This case concerns tRNA-(Guanine-N1)-methyltransferase from Actinomycetes, in a sequence that may be only one domain of the protein.

Target sequence: MSGGVSIDIGRVDEIPVGEGRTFAIDGTQIAVFRLRDDSLRAVDAVCPHKGGPLADGLADARVIVCPLHNHTFDLCTGTEVSGAQMSVRSYPVEAVDGTIRVTL

Starting antibody, heavy and light variable domains, each numbered sequentially from its own first residue: VH: DVHLQESGPGLVKPSQSLSLTCYVTGYSMTTETAWTWIRQFPGNKLEWMGYIFKSGFTLYNPSLKNRISITRDTSKNQFFLKLNSVTAEDTASYYCAAFIFSDDEDMDYWGQGTTLTVSS VL: QIVLTQSPAIMSASPGEKVTLTCSASSTILPNDLYWYQQKPGSSPKLWIYSTSNLASGVPARFSGSGSGTSYSLTISSLEAEDGASYFCHQNYTPPWTFGGGTKLEIK

A model of the two together, with the target as the first chain:
Amino acid sequence: MSGGVSIDIGRVDEIPVGEGRTFAIDGTQIAVFRLRDDSLRAVDAVCPHKGGPLADGLADARVIVCPLHNHTFDLCTGTEVSGAQMSVRSYPVEAVDGTIRVTL
Amino acid sequence: DVHLQESGPGLVKPSQSLSLTCYVTGYSMTTETAWTWIRQFPGNKLEWMGYIFKSGFTLYNPSLKNRISITRDTSKNQFFLKLNSVTAEDTASYYCAAFIFSDDEDMDYWGQGTTLTVSS
Amino acid sequence: QIVLTQSPAIMSASPGEKVTLTCSASSTILPNDLYWYQQKPGSSPKLWIYSTSNLASGVPARFSGSGSGTSYSLTISSLEAEDGASYFCHQNYTPPWTFGGGTKLEIK
């Protein structure tokens, strides 16, 4: 399908429900969010503005808010939603038998 | 009154690791602060080395990857620099700094700096 | 990474003159993320101008900053002896954060 590579990166229960955690994968930092419905979202961990820590921000079902200056990114598309010209990469992610699997 | 002070050995031999501590007073770690190491080489060039946030999230200058580690101890209000496999090119003055991001304005506080010499 | 170029490396001027220091970025940055630092020998850099044009606390009104895109400047409207220092521009628009090479301003 896509040219991506799937990698198992950790356990879902490492992430409290409603929170995010940063994983270092093949030289790339990825933020994985565990949403309140137990679904997962994965985006770049580094905000393109000032390098803010996206996993430390506030997430809901649709967006992640960077904690530094509130740039807000769509978790599915990675685009900044308030009109700024910036984006992050969004990654396919799933739970497989309690293991987080990310496609790079 | 926010104050940062670097502490470390002053002299390190080539191929060894340098370790520095930043002591912070007058300000507790927050989620909006990048706890940062910056060095200044002979000839005055400044290089951002990297930072750590209260959560433990780190970001490093790619020029230093695989050699640098920044850690923190929130209970002691301290953060640390370790740089492995040093050479004479790592001789510099090392500063710790707090970069505080807020809605009103970004602020920063710098330590006095400490000179570290790599010499055999 | 974004390279900040400051030239000349050394500038001399007399008290009362207008002085303009320049900073050129290798790619476009936001004015909110461009800063100026003043450094005197034996001291750490001090934040002087933040977000391109805002004076840090205690900075004299003779200083001003301007710019956008890739071109930024710091201006001293009437130079005073105490202004002799090295001045560095800094960007934290995107990591790695970078500094210019600095301009050393010498007072004649």

Every structure and every outcome described here was computed, with the designs judged on their predicted binding interfaces, and none was measured in the laboratory.

The first step made the heavy-chain mutation Phe57Tyr, in CDR-H2. It was inferior to the starting design by the score, so the start remained the baseline. Phe57 had packed against the target's Thr22 and Pro53, while the model placed Tyr57 too uncertainly for its contacts to be read. The two side chains are nearly the same size, so the likely problem is the added hydroxyl, a polar group in a place that had been filled by a purely hydrophobic ring.

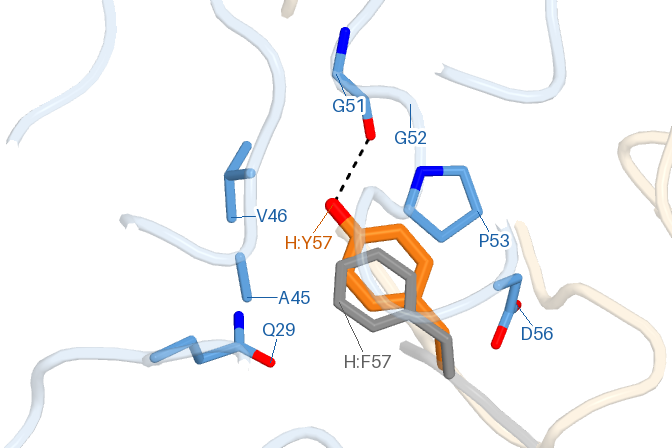
Heavy Phe57Tyr, with the old side chain in gray, the new one in orange and target residues including Ala45, Val46 and Pro53 in blue. Dashes in these pictures mark polar contacts in a single prediction; only those that persist from model to model count as bonds in the text.

The next step joined heavy Thr58Glu, in CDR-H2, with light Asp33Tyr, in CDR-L1. The pair was strongly disfavored by the calculation, and the baseline stood. Thr58 had used its backbone to hydrogen-bond the target's Gln29. Asp33 had done more: a hydrogen bond and packing at the target's His49, and a salt bridge with its Lys50. Neither new residue was placed with confidence. Replacing Asp33 removed a negative charge facing a lysine, which may account for part of the loss, but the two mutations were not tested apart.

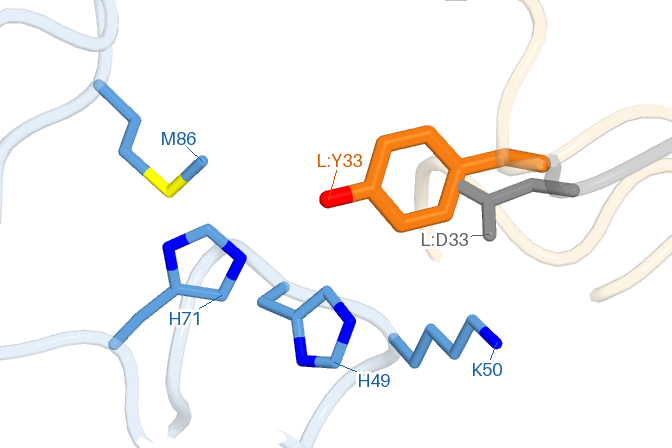
Light Asp33Tyr beside the target's His49, Lys50, His71 and Met86.

Light Thr94Arg, in CDR-L3, was then tried alone. By the model it was about as likely to bind as the baseline, which was kept. Thr94 had made only slight contact with the target's Pro48, whereas the arginine side chain hydrogen-bonded that residue's backbone. The contacts do not explain why an added hydrogen bond brought no predicted gain.

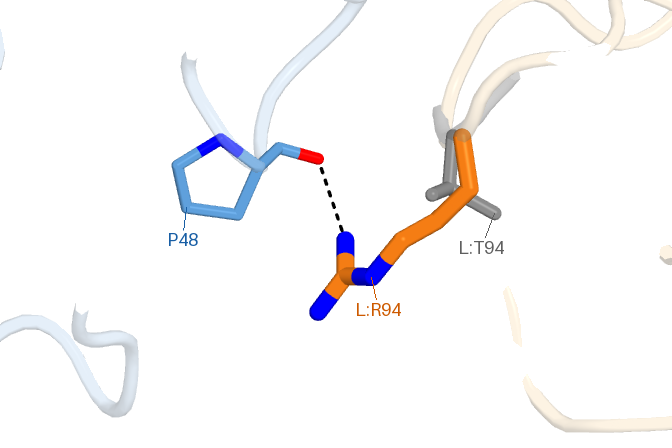
Light Thr94Arg next to the target's Pro48.

Three light-chain mutations followed together: Asn32Glu in CDR-L1, with Thr94Trp and Trp97Lys in CDR-L3. The combination was expected to be a much weaker binder, and it was not carried forward. Asn32 had lightly touched the target's Lys50 and Thr94 its Pro48, while the Trp97 side chain had hydrogen-bonded the backbone of Lys50. All three replacements lacked a dependable modelled position. One plausible contributor is Lys97, which would bring a positive charge toward the target's own lysine, though the blame cannot be divided among the three.

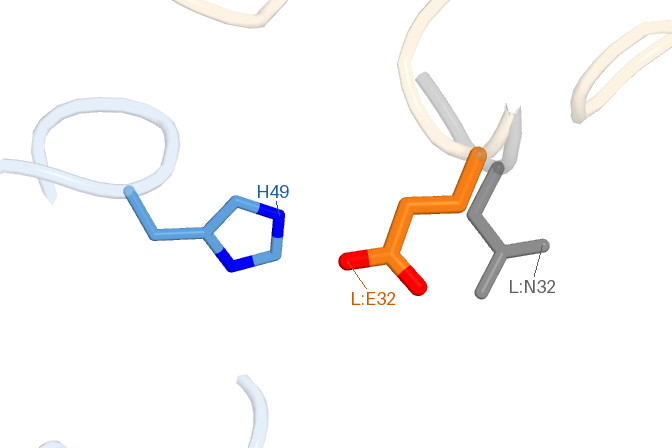
Light Asn32Glu near the target's His49, with the variant laid onto the earlier design's pose.

Heavy Phe57Ser + Ser102Thr changed CDR-H2 and CDR-H3 at once. This was computed to be highly unfavorable, leaving the baseline as it was. Phe57 had packed on the target's Thr22 and Pro53, and Ser102 had only grazed its His69. The model settled neither new side chain. Serine is small and polar, so it could not replace the hydrophobic surface of phenylalanine. That is the likelier source of the loss, although Ser102Thr was never tested separately.

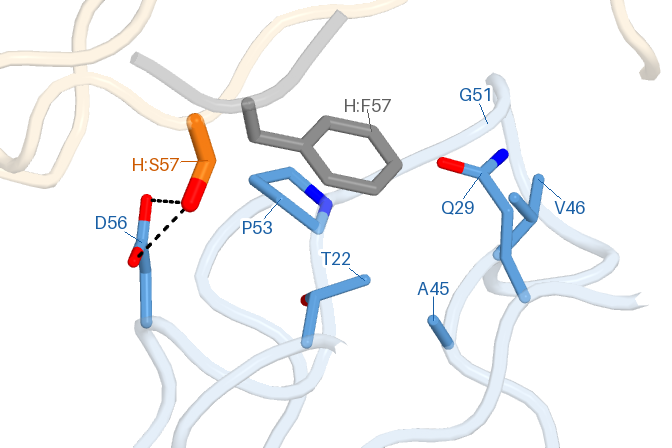
Heavy Phe57Ser, with target residues including Thr22, Ala45, Val46 and Pro53.

The next step paired light Tyr93Asp with light Thr94Val, neighbors in CDR-L3. The score hardly distinguished the pair from the baseline, which was retained. Tyr93 had joined its backbone to that of the target's Lys50 by a hydrogen bond, and Asp93 kept that bond. Val94 touched Pro48 as lightly as threonine had. Packing of light Asn92 on Lys50 was lost. The near-tie is understandable if position 93 contributes mainly through its backbone, which the mutation left in place.

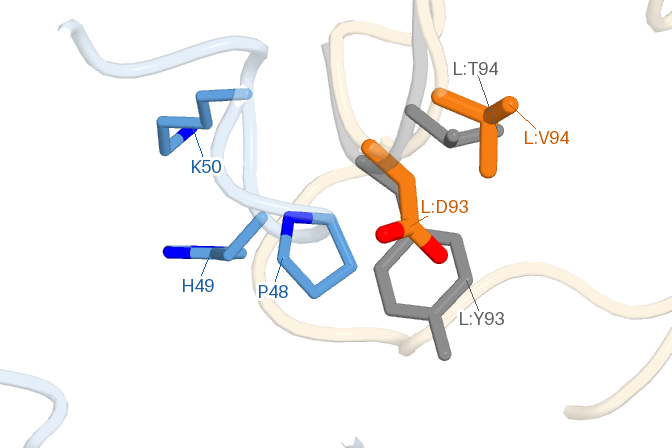
Light Tyr93Asp and Thr94Val near the target's Pro48, His49 and Lys50.

Light Pro31Phe, a single mutation in CDR-L1, came next. It was superior by the score and became the new baseline. Pro31 had made no steady contact with the target, but Phe31 packed on His49, His71 and Met86. Two packing contacts elsewhere disappeared, those of light Asp33 on His49 and light Asn92 on Lys50. The gain probably reflects the larger aromatic side chain, which offered hydrophobic surface where proline had offered little.

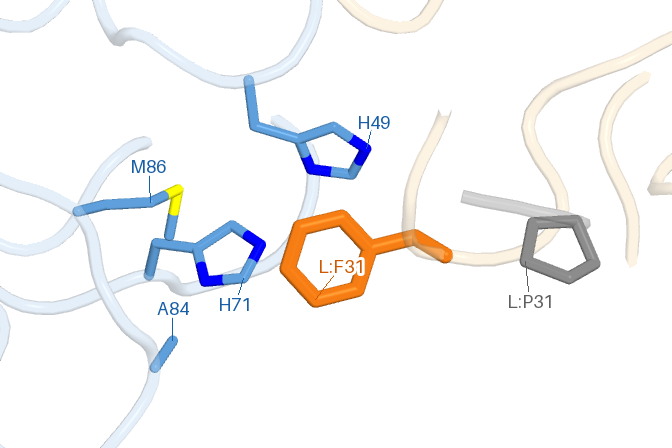
Light Pro31Phe among the target's His49, His71, Ala84 and Met86, with the old binder laid onto the new pose.

On that baseline, heavy Phe57Gln + Thr58Ser were combined with light Asp33Phe. The triple mutant was far less likely to bind, by the model, and was dropped. In the baseline, Phe57 packed on the target's Thr22, Val46 and Pro53, the Thr58 backbone hydrogen-bonded Gln29, and Asp33 held His49 by a hydrogen bond and Lys50 by a salt bridge. None of the replacements had a trustworthy pose. Glutamine gave up a hydrophobic ring and phenylalanine gave up a negative charge, and either loss could have hurt. The step cannot say which mattered more.

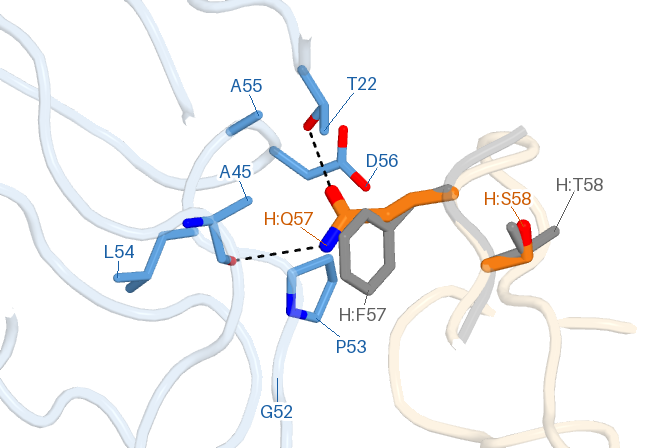
Heavy Phe57Gln and Thr58Ser, with target residues including Thr22, Ala45, Pro53 and Asp56.

Heavy Tyr51Asp, in CDR-H2, was tested by itself. It was expected to be a much weaker binder, so the Phe31 design stayed in place. The Tyr51 side chain had hydrogen-bonded the backbone of the target's Lys50 and Gly51, and no contact could be assigned reliably to Asp51. Aspartate is much shorter than tyrosine and probably could not reach the same backbone groups.

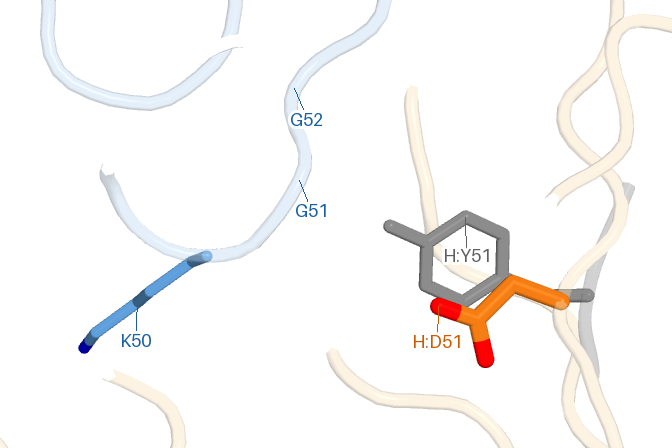
Heavy Tyr51Asp at the target's Lys50, Gly51 and Gly52.

The following step brought together heavy Glu32His, in CDR-H1, and light Leu30Arg, in CDR-L1. The calculation favored this pair, and both mutations entered the baseline. Glu32 had barely met the target's Leu68, while the His32 side chain hydrogen-bonded the backbone of Pro67. Leu30 had no steady contact, while the Arg30 side chain hydrogen-bonded the backbone of Ala84 and Gln85. Both new side chains can reach polar backbone groups, a reasonable source of the gain, but this step did not show how much each supplied.

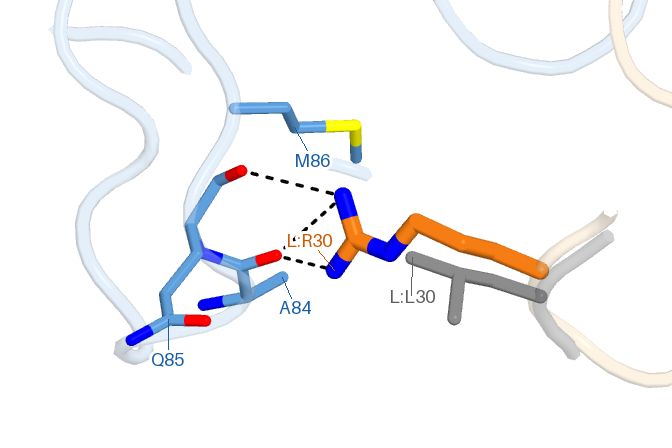
Light Leu30Arg by the target's Ala84, Gln85 and Met86.

Heavy Leu59Ile, in CDR-H2, was then joined to light Tyr35Gln, in CDR-L1. The pair was computed to be unfavorable, and the baseline did not change. Leu59 had packed on the target's Val46, and Ile59 packed there and on Gly51 as well. Tyr35 had hydrogen-bonded Lys50, whereas Gln35 found no steady partner. The lost hydrogen bond may have contributed, but with two mutations made together the cause remains open.

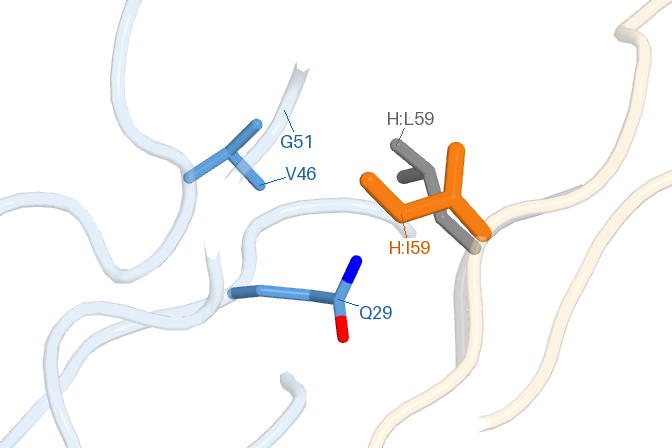
Heavy Leu59Ile with the target's Gln29, Val46 and Gly51.

Heavy Leu59Asn was next combined with light Pro95Ile + Trp97Phe, the latter two in CDR-L3. The trio was superior by the score and became the baseline. Leu59 had packed on the target's Val46. Asn59 instead used its side chain to hydrogen-bond Gln29 and the backbone of Gly51. Ile95 kept proline's packing on Lys50 and Gly51, and Phe97 packed on Lys50 where Trp97 had hydrogen-bonded its backbone. Other contacts shifted too: heavy His32 now packed on Leu68, heavy Phe57 on Ala45, and the light Asn92 backbone hydrogen-bonded Lys50. Heavy Phe101 lost its packing on His69, and light Tyr35 its hydrogen bond to Lys50. Asparagine's polarity suits its new partners, but the gain belongs to the set of three.

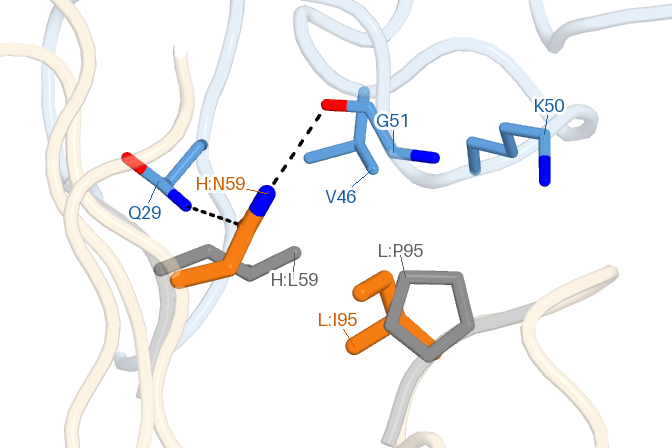
Heavy Leu59Asn and light Pro95Ile around the target's Gln29, Val46, Lys50 and Gly51.

Heavy Asn59Gly then altered that position alone. It was strongly disfavored by the calculation and was rejected. The hydrogen bonds to the target's Gln29 and to the backbone of Gly51 vanished, with no steady contact in their place. Heavy Tyr51 also lost its bond to the Lys50 backbone, and heavy His32 its packing on Leu68. Phe101 packing on His69 and the Tyr35 bond to Lys50 returned without rescuing the design. Glycine has no side chain with which to replace asparagine's polar contacts, the simplest reading of the result.

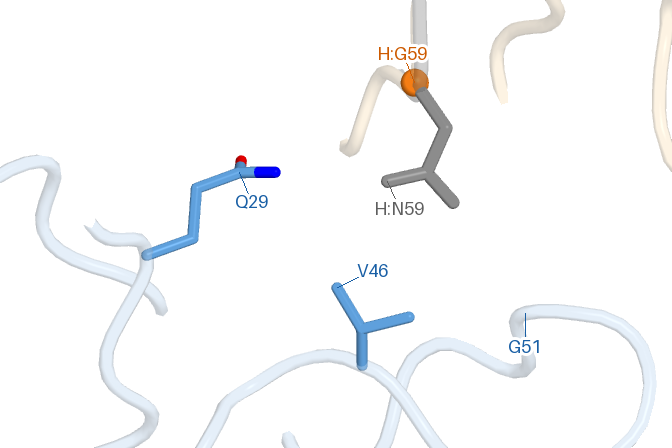
Heavy Asn59Gly facing the target's Gln29, Val46 and Gly51.

Light Arg30Leu + Phe97Trp changed CDR-L1 and CDR-L3 together. By the model, the pair was much less likely to bind, and the baseline held. Leu30 lost arginine's hydrogen bonds to the backbone of the target's Ala84 and Gln85. Trp97 regained one to the Lys50 backbone in place of Phe97's packing. Heavy Phe101 and Asp106 also regained contacts with His69, and light Tyr35 with Lys50, while heavy His32 lost its packing on Leu68. Leucine cannot form arginine's side-chain hydrogen bonds, which may explain part of the drop, but Phe97Trp could also have contributed.

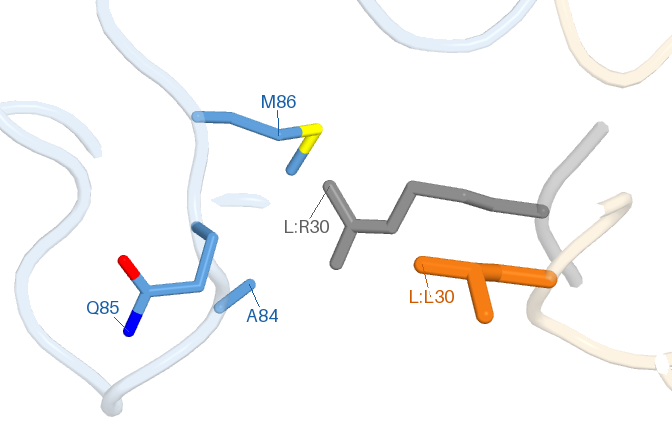
Light Arg30Leu near the target's Ala84, Gln85 and Met86.

Light Arg30Pro tested position 30 without a companion. It was expected to be a weaker binder, and the baseline was kept. Proline made no steady contact, and the hydrogen bonds to the backbone of the target's Ala84 and Gln85 were gone. Its side chain has no polar group to replace them, a likely reason for the loss.

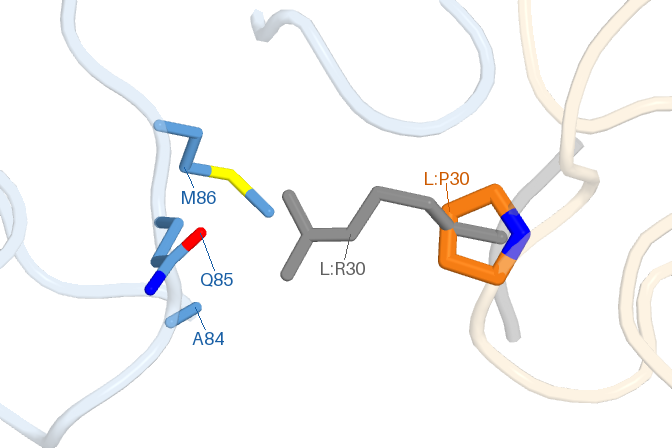
Light Arg30Pro by the target's Ala84, Gln85 and Met86.

The best design was therefore the one carrying heavy Glu32His + Leu59Asn and light Leu30Arg + Pro31Phe + Pro95Ile + Trp97Phe. By the score it was far superior to the starting antibody.

Final design, heavy and light variable domains: VH: DVHLQESGPGLVKPSQSLSLTCYVTGYSMTTHTAWTWIRQFPGNKLEWMGYIFKSGFTNYNPSLKNRISITRDTSKNQFFLKLNSVTAEDTASYYCAAFIFSDDEDMDYWGQGTTLTVSS VL: QIVLTQSPAIMSASPGEKVTLTCSASSTIRFNDLYWYQQKPGSSPKLWIYSTSNLASGVPARFSGSGSGTSYSLTISSLEAEDGASYFCHQNYTIPFTFGGGTKLEIK

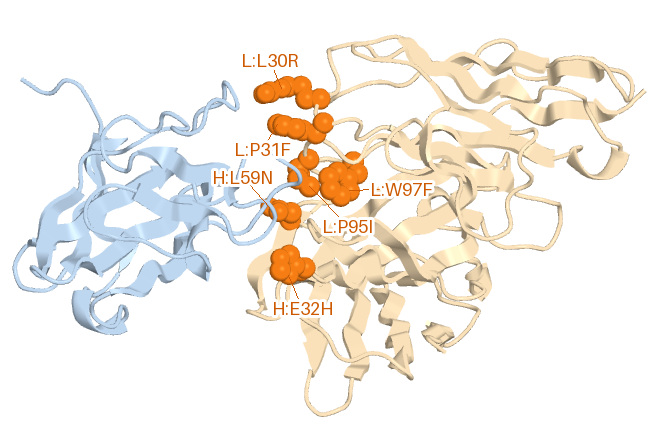
The whole final complex, with the target in pale blue, the binder in pale orange and the side chains that differ from the start as orange spheres.

For this target, the predictions favor a binder that surrounds the loop around Lys50 and Gly51 while gripping the surfaces on either side. Heavy position 57 wants a hydrophobic aromatic ring: phenylalanine packed there, tyrosine alone was worse, and serine and glutamine appeared only in losing combinations. Heavy position 51 favors tyrosine, whose side chain reaches the Lys50 and Gly51 backbone, over a short aspartate. Heavy position 59 favors asparagine, and removing its side chain was costly.

On the light chain, position 31 rewards a large aromatic residue against His49, His71 and Met86. Position 30 favors arginine, which reaches the backbone of Ala84 and Gln85; proline lost that reach and was worse. Position 33 probably needs a negative charge for Lys50, since both aromatic replacements fared badly, though always alongside other mutations. Light positions 93 and 94 seem more tolerant, as the aspartate and valine pair and the lone arginine at 94 changed little. The benefits of heavy His32 and of light Ile95 and Phe97 remain tied to the combinations in which they arrived. What the predictions advise against is putting polar groups in place of heavy Phe57, or trimming away side chains that hold the target's backbone. A new hydrogen bond is not a sure gain either, as light Thr94Arg showed.